# Mutating a nanobody against the adaptor ClpS

The target is the ATP-dependent Clp protease adaptor ClpS from Rhizobium.

Target sequence: MAENDVVLAPRVKTTPKVEKPKLYKVLLFNDDYTPREFVVMVLKYVFRADGSSAEKIMLTAHMKGSSVVAVYTKDIAETKVKEAMDLAKEAGFPLMFTAEPEE

Starting nanobody, numbered sequentially along the chain: QVQLQESGGGLVQAGGSLRLSCAGSGRTSSIVYMAWFRQAPGKEREFVSSIDLDSGNTVYRDSVKGRFTIARDNAANAVYLQMNSLKPEDTAVYYCAALLTERVRLYWGQGTQVTVSS

Folding the sequences together gives this model.
Amino acid sequence: MAENDVVLAPRVKTTPKVEKPKLYKVLLFNDDYTPREFVVMVLKYVFRADGSSAEKIMLTAHMKGSSVVAVYTKDIAETKVKEAMDLAKEAGFPLMFTAEPEE
Amino acid sequence: QVQLQESGGGLVQAGGSLRLSCAGSGRTSSIVYMAWFRQAPGKEREFVSSIDLDSGNTVYRDSVKGRFTIARDNAANAVYLQMNSLKPEDTAVYYCAALLTERVRLYWGQGTQVTVSS
């Protein structure tokens, strides 16, 4: 978790951690107000799900309250969530996504 | 860039019919989703119907199912909304919206007034 916020700091021998970047899962939450096809559209065009995957994700959220949409690095997950929620807000829907650490 | 223009609104008696059209101009070949929304005075804009132009799947607000039909015009990047058995509560400004593949945002038309008298 070391940050390289250094311009003139002394040289420090740090070995980058031999770990993959921390991953974030994006969750879709069910609501009774957002139309099914709008949800499918968001999944297809924001999250790049194919049509069958988008339908399964939407159905899982409907049946279980939430569904994992995809897994990304932190910056990508947060960007995708913002895009999806801004689109929903523009259309006036309470559609909710989150980005959460996968661990 | 895409521009959307609604047409076909007007005054009609309850029980009557209207057909709204939404025509796109500009970079319309990338439109993948189109929808109709409506807004009555003093109320929030509400979803009416949509069509996924890739799959052809449609969806309708419950209060318009069986009365309204959304369909694509095969000859153009346009959609229409056939509205039958109109009720006074359908009175609103109707807006079309489109989603393009390369931009994650909705593009909106200027709206067309539908007034249903009792």
């Amino acid at each position: 978790m070391a940050e390289n916020d250094v311009v003139l700091a002394p040289r420090v021998k740090t070995t980058p951690k031999v770990e993959k970047p921390k991953l974030y899962k994006v969750l879709l939450f069910n609501d009774d107000y957002t139309p099914r096809e709008f949800v499918v559209m968001v999944l297809k065009y924001v999250f790049r799900a194919d049509g069958s995957s988008a339908e399964k994700i939407m159905l899982t959220a409907h049946m279980k309250g939430s569904s994992v949409v995809a897994v990304y690095t932190k910056d990508i997950a947060e960007t995708k969530v913002k895009e999806a929620m801004d689109l929903a807000k523009e259309a006036g829907f309470p559609l909710m996504f989150t980005a959460e650490p996968e661990e | 860039q895409v521009q959307l223009q609604e047409s076909g609104g007007g005054l009609v008696q309850a029980g009557g019919s209207l057909r709204l059209s939404c025509a796109g101009s500009g970079r319309t070949s990338s439109i993948v989703y189109m929808a109709w929304f409506r807004q009555a005075p003093g109320k929030e804009r509400e979803f009416v119907s949509s069509i996924d132009l890739d799959s052809g799947n449609t969806v309708y607000r419950d209060s318009v199912k069986g009365r309204f039909t959304i369909a694509r015009d095969n000859a153009a990047n346009a959609v229409y909304l056939q509205m039958n058995s109109l009720k006074p509560e359908d009175t609103a400004v109707y807006y079309c919206a489109a989603l393009l593949t390369e931009r994650v945002r909705l593009y909106w038309g200027q709206g067309t007034q539908v007034t249903v008298s009792s």

All structures and binding effects here are predicted by computation rather than measured in a laboratory.

## D54R and L99S

With D54R and L99S, predicted binding is greatly diminished relative to the starting nanobody, our template. In the template, Asp54 forms a salt bridge with target Lys44, and Leu99 rests on target Met41, Tyr45 and Leu87. The variant has no reliable pose. Charge repulsion and lost hydrophobic packing are both plausible causes.

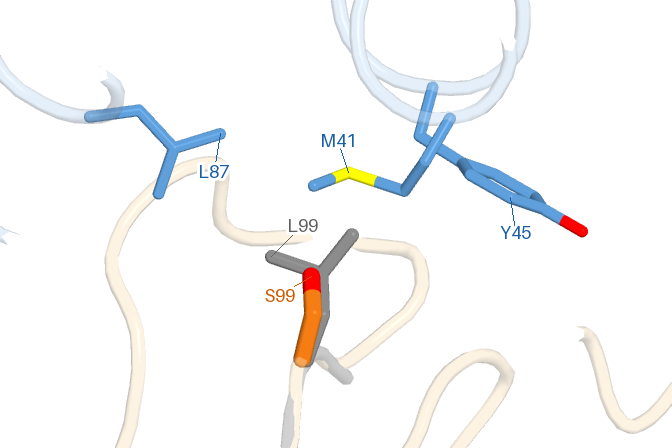
L99S is overlaid on the template's pose, with the old side chain gray, the new one orange, and target Met41, Tyr45 and Leu87 blue. These views use one predicted model apiece and draw its polar contacts as dashes; the text goes by what most predictions agree on, which may be fewer bonds.

## L106I

Incorporating L106I is predicted to reduce affinity sharply. Binder Leu106, in CDR3, lies against target Leu87, Glu90 and Ala91, and its backbone hydrogen-bonds to Glu90. With isoleucine, the binder cannot be placed confidently. Both side chains are hydrophobic and equal in size, so shape probably matters here.

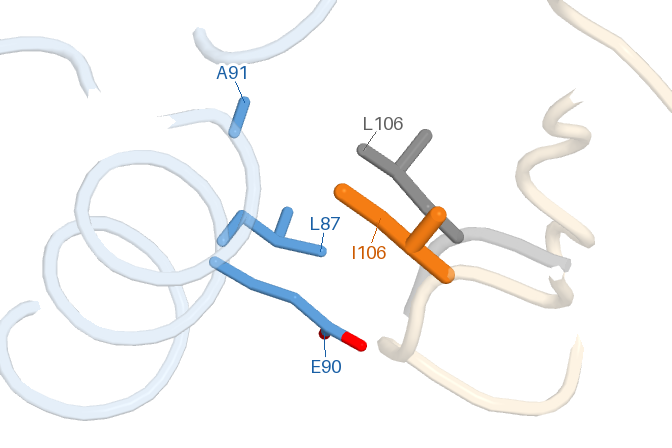
L106I is shown with target Leu87, Glu90 and Ala91.

## D54S and N57H

Carrying D54S and N57H in CDR2, the binder is impaired in predicted binding relative to the template. Its Ser54 only grazes target Lys44 and Tyr45, losing the salt bridge. His57 packs against target Glu37, which Asn57 hardly reaches, and binder Val104 gains contact with target Leu87. The lost charge pair may outweigh these gains.

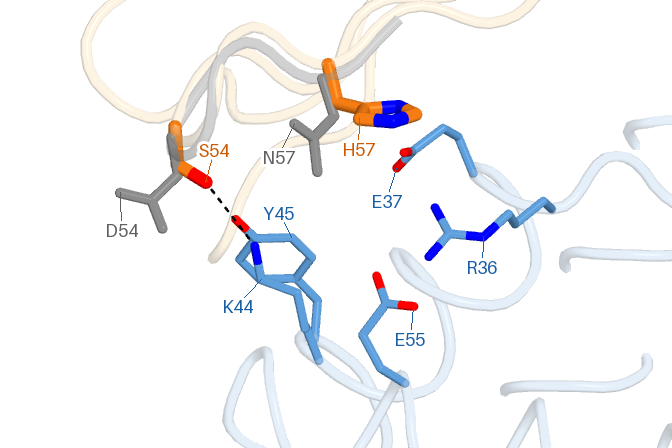
D54S and N57H appear with target residues including Glu37, Lys44 and Tyr45.

## Y33N and R105P

In the Y33N and R105P variant, modelled binding is much diminished. The template's Tyr33 covers target Phe38 and Met41, while its Arg105 brushes target Leu87 and Glu90. No dependable pose emerges, perhaps because asparagine cannot cover that nonpolar surface or because proline distorts CDR3.

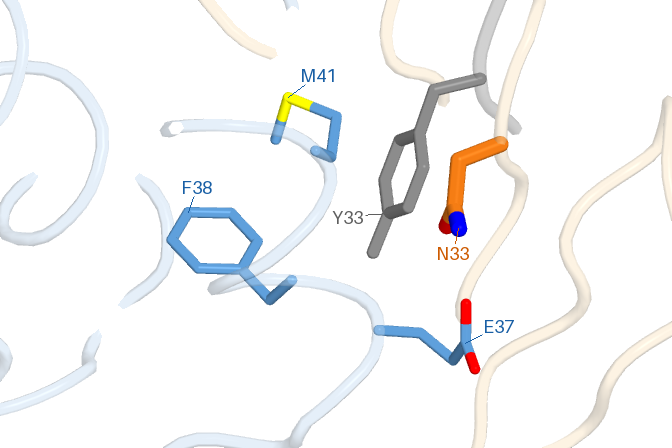
Y33N is shown beside target Glu37, Phe38 and Met41.

## R105S and L106K

Introducing R105S and L106K is expected to reduce affinity greatly. The variant's placement is uncertain. Although lysine could in principle pair with target Glu90, it brings a charge to where binder Leu106 meets the target's nonpolar Leu87 and Ala91. Losing binder Arg105 may contribute too.

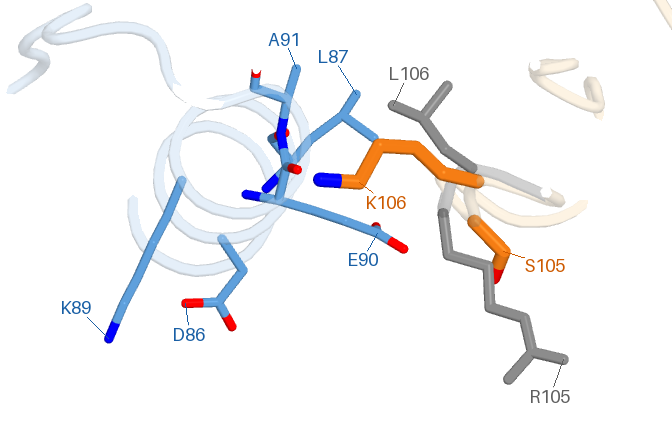
L106K and R105S are overlaid on the template's pose, near target Leu87, Glu90 and Ala91.

## V32N and Y33K

With V32N and Y33K, the nanobody is predicted to bind far less well than the template. These CDR1 positions normally supply nonpolar packing, Val32 on target Tyr45 and Tyr33 on target Phe38 and Met41. Polar replacements presumably suit this helix poorly, though there is no trustworthy pose to inspect.

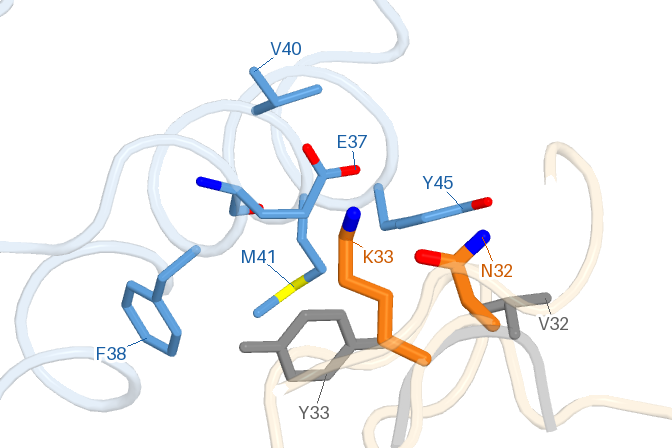
V32N and Y33K are laid onto the template's pose, near target Phe38, Met41 and Tyr45.

## D52Q and L99F

In the D52Q and L99F variant, predicted binding is roughly preserved. Binder Asp52 pairs with target Lys44 but sits near the like-charged Glu37; neutral Gln52 gives up both attraction and repulsion. Phe99 keeps leucine's partners, while binder Asn57 gains a hydrogen bond to target Glu37 and binder Thr101 meets target Tyr45. Gains and losses may cancel, and the template stays.

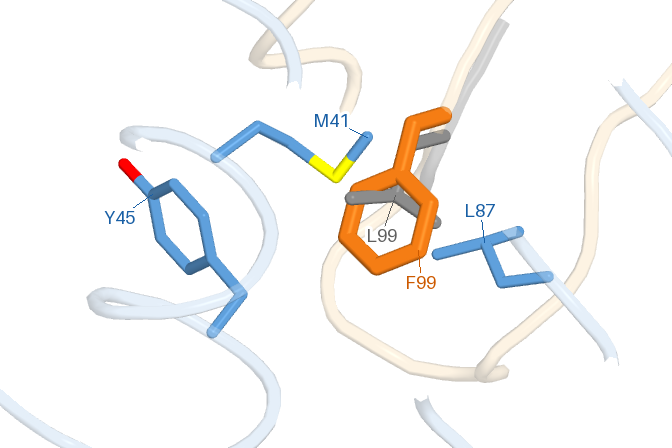
L99F is shown with target Met41, Tyr45 and Leu87.

## S55G and R105G

Incorporating S55G and R105G lowers computed affinity steeply. Binder Ser55 has no stable target contact and Arg105 only marginal ones, so contacts do not explain why the variant lacks a clear pose. Glycines may make the loops too flexible.

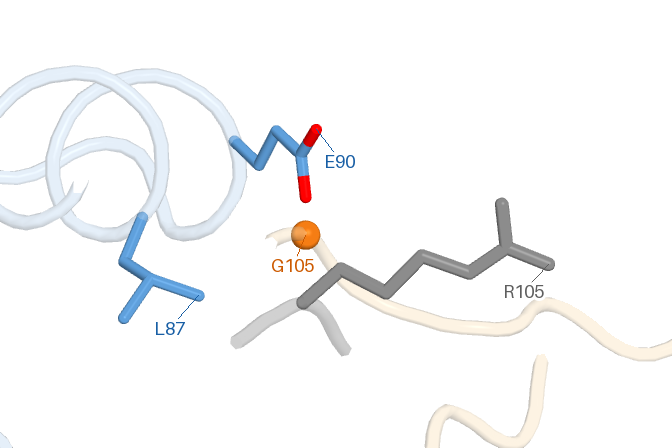
R105G appears beside target Leu87 and Glu90.

## V32Y and N57S

Carrying V32Y and N57S, the binder is severely impaired in modelled binding. In the template, Val32 sits against target Tyr45 and Asn57 just reaches target Glu37. A bulky tyrosine may not fit in valine's place, but the pose is unresolved and neither mutation is tested alone.

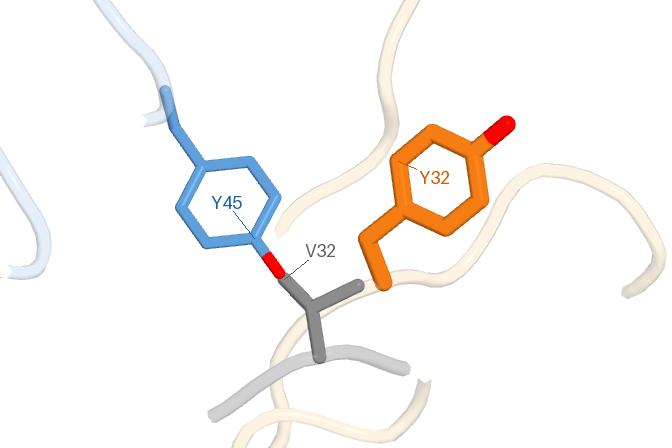
V32Y is shown with target Tyr45.

## L106F

In the L106F variant, predicted binding is enhanced. Binder Phe106 keeps target Leu87 and Glu90 as partners and reaches Phe38, giving up Ala91 and the backbone hydrogen bond. Elsewhere, binder Val104 gains target Val46, while binder Phe37 loses target Phe93. The ring plausibly helps by spanning both target helices and adding aromatic packing. This variant becomes the template.

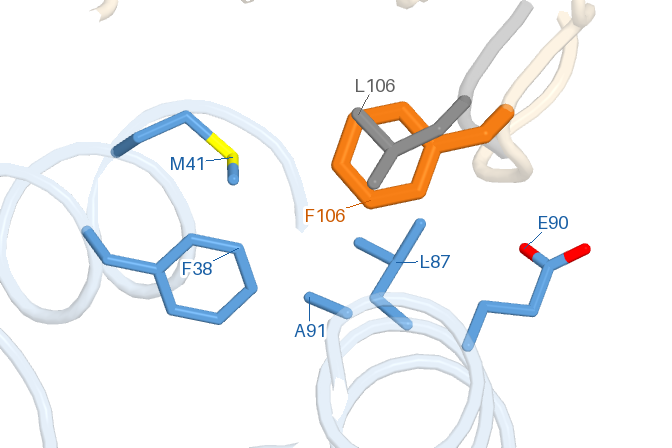
L106F appears among target Phe38, Met41, Leu87, Glu90 and Ala91.

## V32L and R105A

Adding V32L and R105A is predicted to reduce affinity greatly. Leucine lengthens the side chain facing target Tyr45, and alanine replaces an arginine that skims target Leu87. Without a credible pose, either mutation could be responsible.

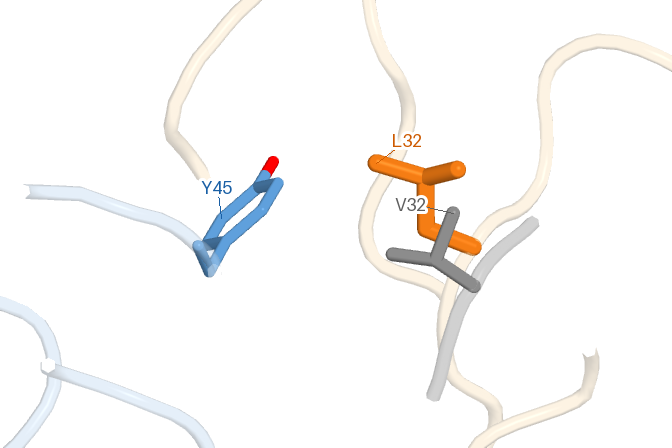
V32L is shown beside target Tyr45.

## F106M

Carrying F106M, the binder falls far below the template in predicted binding. Its Met106 contacts target Leu87 and Glu90 and restores the backbone hydrogen bond, but misses Phe38. Binder Asp52 also loses a hydrogen bond to target Tyr45, and binder Leu99 leaves target Leu87. A flexible hydrophobic chain seems a poor substitute for the ring.

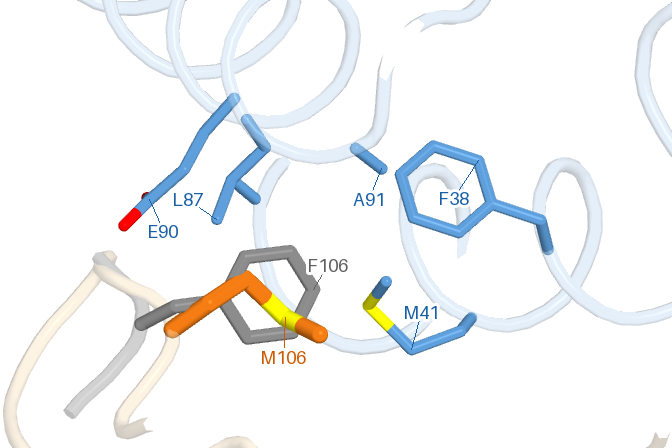
F106M appears among target Phe38, Met41, Leu87, Glu90 and Ala91.

## Y33G

With Y33G, computed binding is diminished. The template's Tyr33 rests on target Met41, whereas glycine makes no lasting contact, and binder Val104 also loses target Glu83. This single mutation suggests that the ring provides useful packing, and perhaps steadies CDR1.

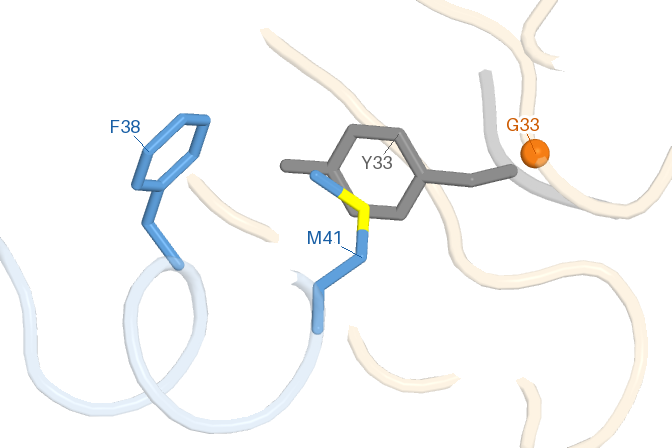
Y33G is shown with target Phe38 and Met41.

## V32Y and Y33K

Incorporating V32Y and Y33K is expected to reduce affinity sharply. The template's Val32 and Tyr33 lie against target Tyr45 and Met41, respectively, whereas the variant has no well-defined placement. Extra bulk at the first position, a charge beside nonpolar surface at the second, or both could account for the loss.

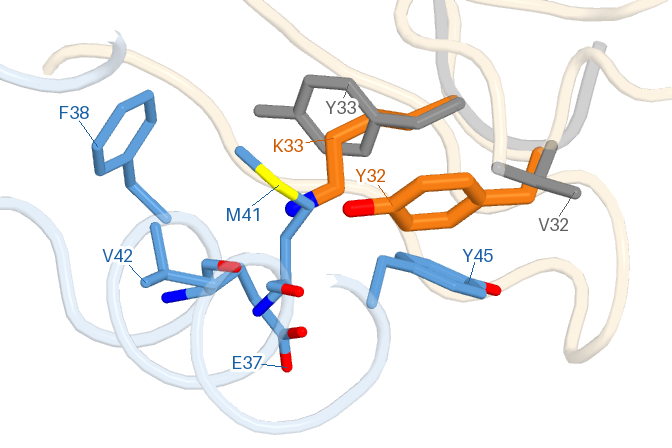
V32Y and Y33K are overlaid on the template's pose, near target Phe38, Met41 and Tyr45.

## D52G

Carrying D52G, the binder is impaired in predicted binding relative to the template. Binder Asp52 forms a salt bridge with target Lys44 and both hydrogen-bonds to and packs against Tyr45; glycine merely grazes Glu37. Binder Leu99 loses Tyr45 as well. New contacts apparently fail to compensate: binder Tyr33 meets target Phe38, and binder Arg45 and Ser55 hydrogen-bond to the target's Glu90 backbone and Glu37, respectively. Since glutamine is tolerated here alongside L99F, the loss may reflect poorer coverage of target Tyr45 as much as the missing charge.

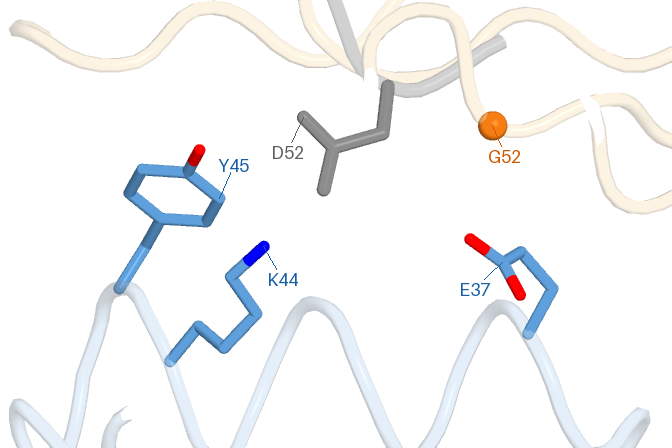
D52G is shown with target Glu37, Lys44 and Tyr45.

## S55G and L99G

In the S55G and L99G variant, modelled binding is greatly diminished. The template's Ser55 hardly reaches target Lys44, but its Leu99 spans target Met41, Tyr45 and Leu87. Removing that side chain would probably leave a gap in the nonpolar centre of the interface. The pose is uncertain, however, and the glycine in CDR2 may share the responsibility.

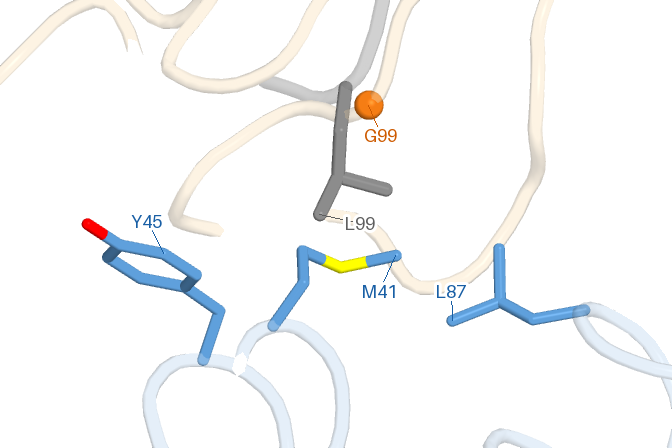
L99G appears with target Met41, Tyr45 and Leu87.

## M34V and T58S

Incorporating M34V and T58S is predicted to boost affinity. Neither methionine nor valine at binder position 34 makes a persistent target contact, and both threonine and serine at 58 only brush target Glu37. The contacts therefore do not explain the gain, which might come from a small shift in how CDR1 or CDR2 sits. Both mutations are kept in the new template.

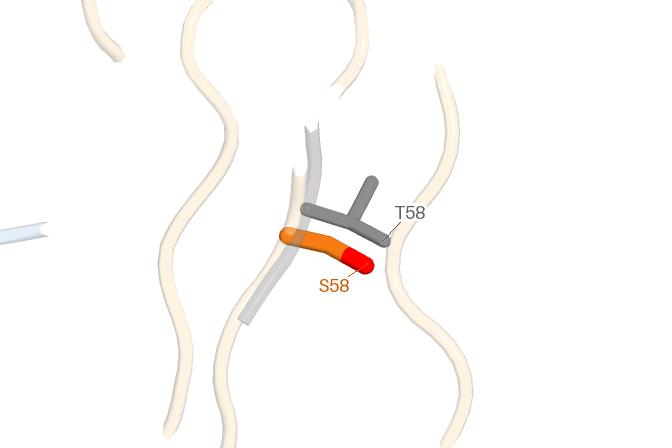
T58S is shown with no target residue close enough to be drawn.

## V32I

Carrying V32I, the binder is weaker than the template in computed binding. Its Ile32 still rests on target Tyr45, but binder Asp52 loses its hydrogen bond to that tyrosine and binder Leu99 no longer packs against it. Binder Val104 also leaves target Val46. One extra carbon seems enough to disturb the neighbouring contacts.

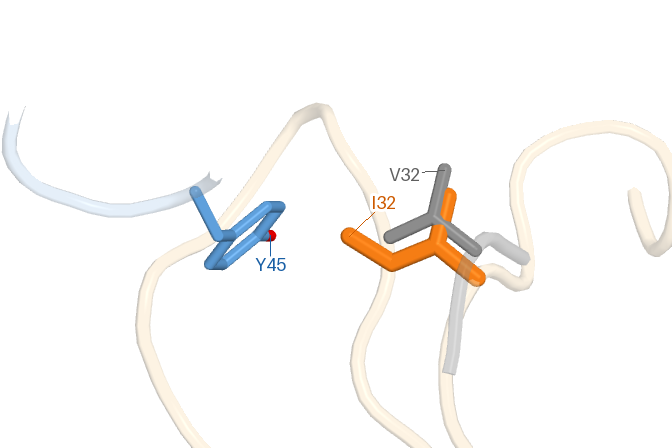
V32I is shown beside target Tyr45.

## The final design

The best design carries M34V, T58S and L106F. It is predicted to bind far better than the starting nanobody, and its interface is modelled with moderate confidence.

Final sequence: QVQLQESGGGLVQAGGSLRLSCAGSGRTSSIVYVAWFRQAPGKEREFVSSIDLDSGNSVYRDSVKGRFTIARDNAANAVYLQMNSLKPEDTAVYYCAALLTERVRFYWGQGTQVTVSS

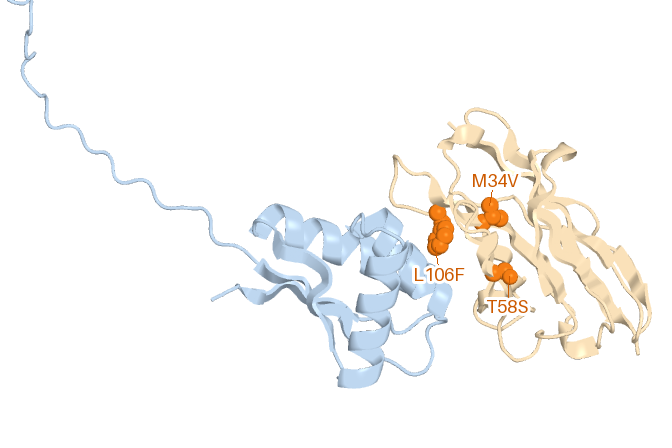
The whole final complex is shown with the target pale blue, the binder pale orange, and the side chains changed by M34V, T58S and L106F as orange spheres.

## What ClpS wants from a binder

The predictions favor nonpolar side chains covering target Phe38, Met41, Tyr45 and Leu87. At binder position 106, phenylalanine does best of the residues tried, probably because it reaches Phe38; isoleucine and methionine fare poorly despite being hydrophobic. Position 99 appears to need a sizeable nonpolar group, position 33 prefers tyrosine to glycine, and position 32 prefers compact valine even to isoleucine.

Around this core, the favored design keeps Asp52 and Asp54 paired with target Lys44, with Asp52 also hydrogen-bonding to target Tyr45. The binder's framework contributes Phe37 against target Ala91, Phe47 against target Pro35 and Phe93, and Trp108 against target Glu90, although no variant tests these positions. Binder Val34 and Ser58 are favored as a pair, for reasons that remain unclear.

The predictions argue against added bulk at binder position 32, and against glycine or strongly polar replacements at 33, 99 and 106 wherever these are tried. Replacing binder Arg105 also looks risky despite its slight contacts, but it is never mutated alone, so its own contribution is unsettled.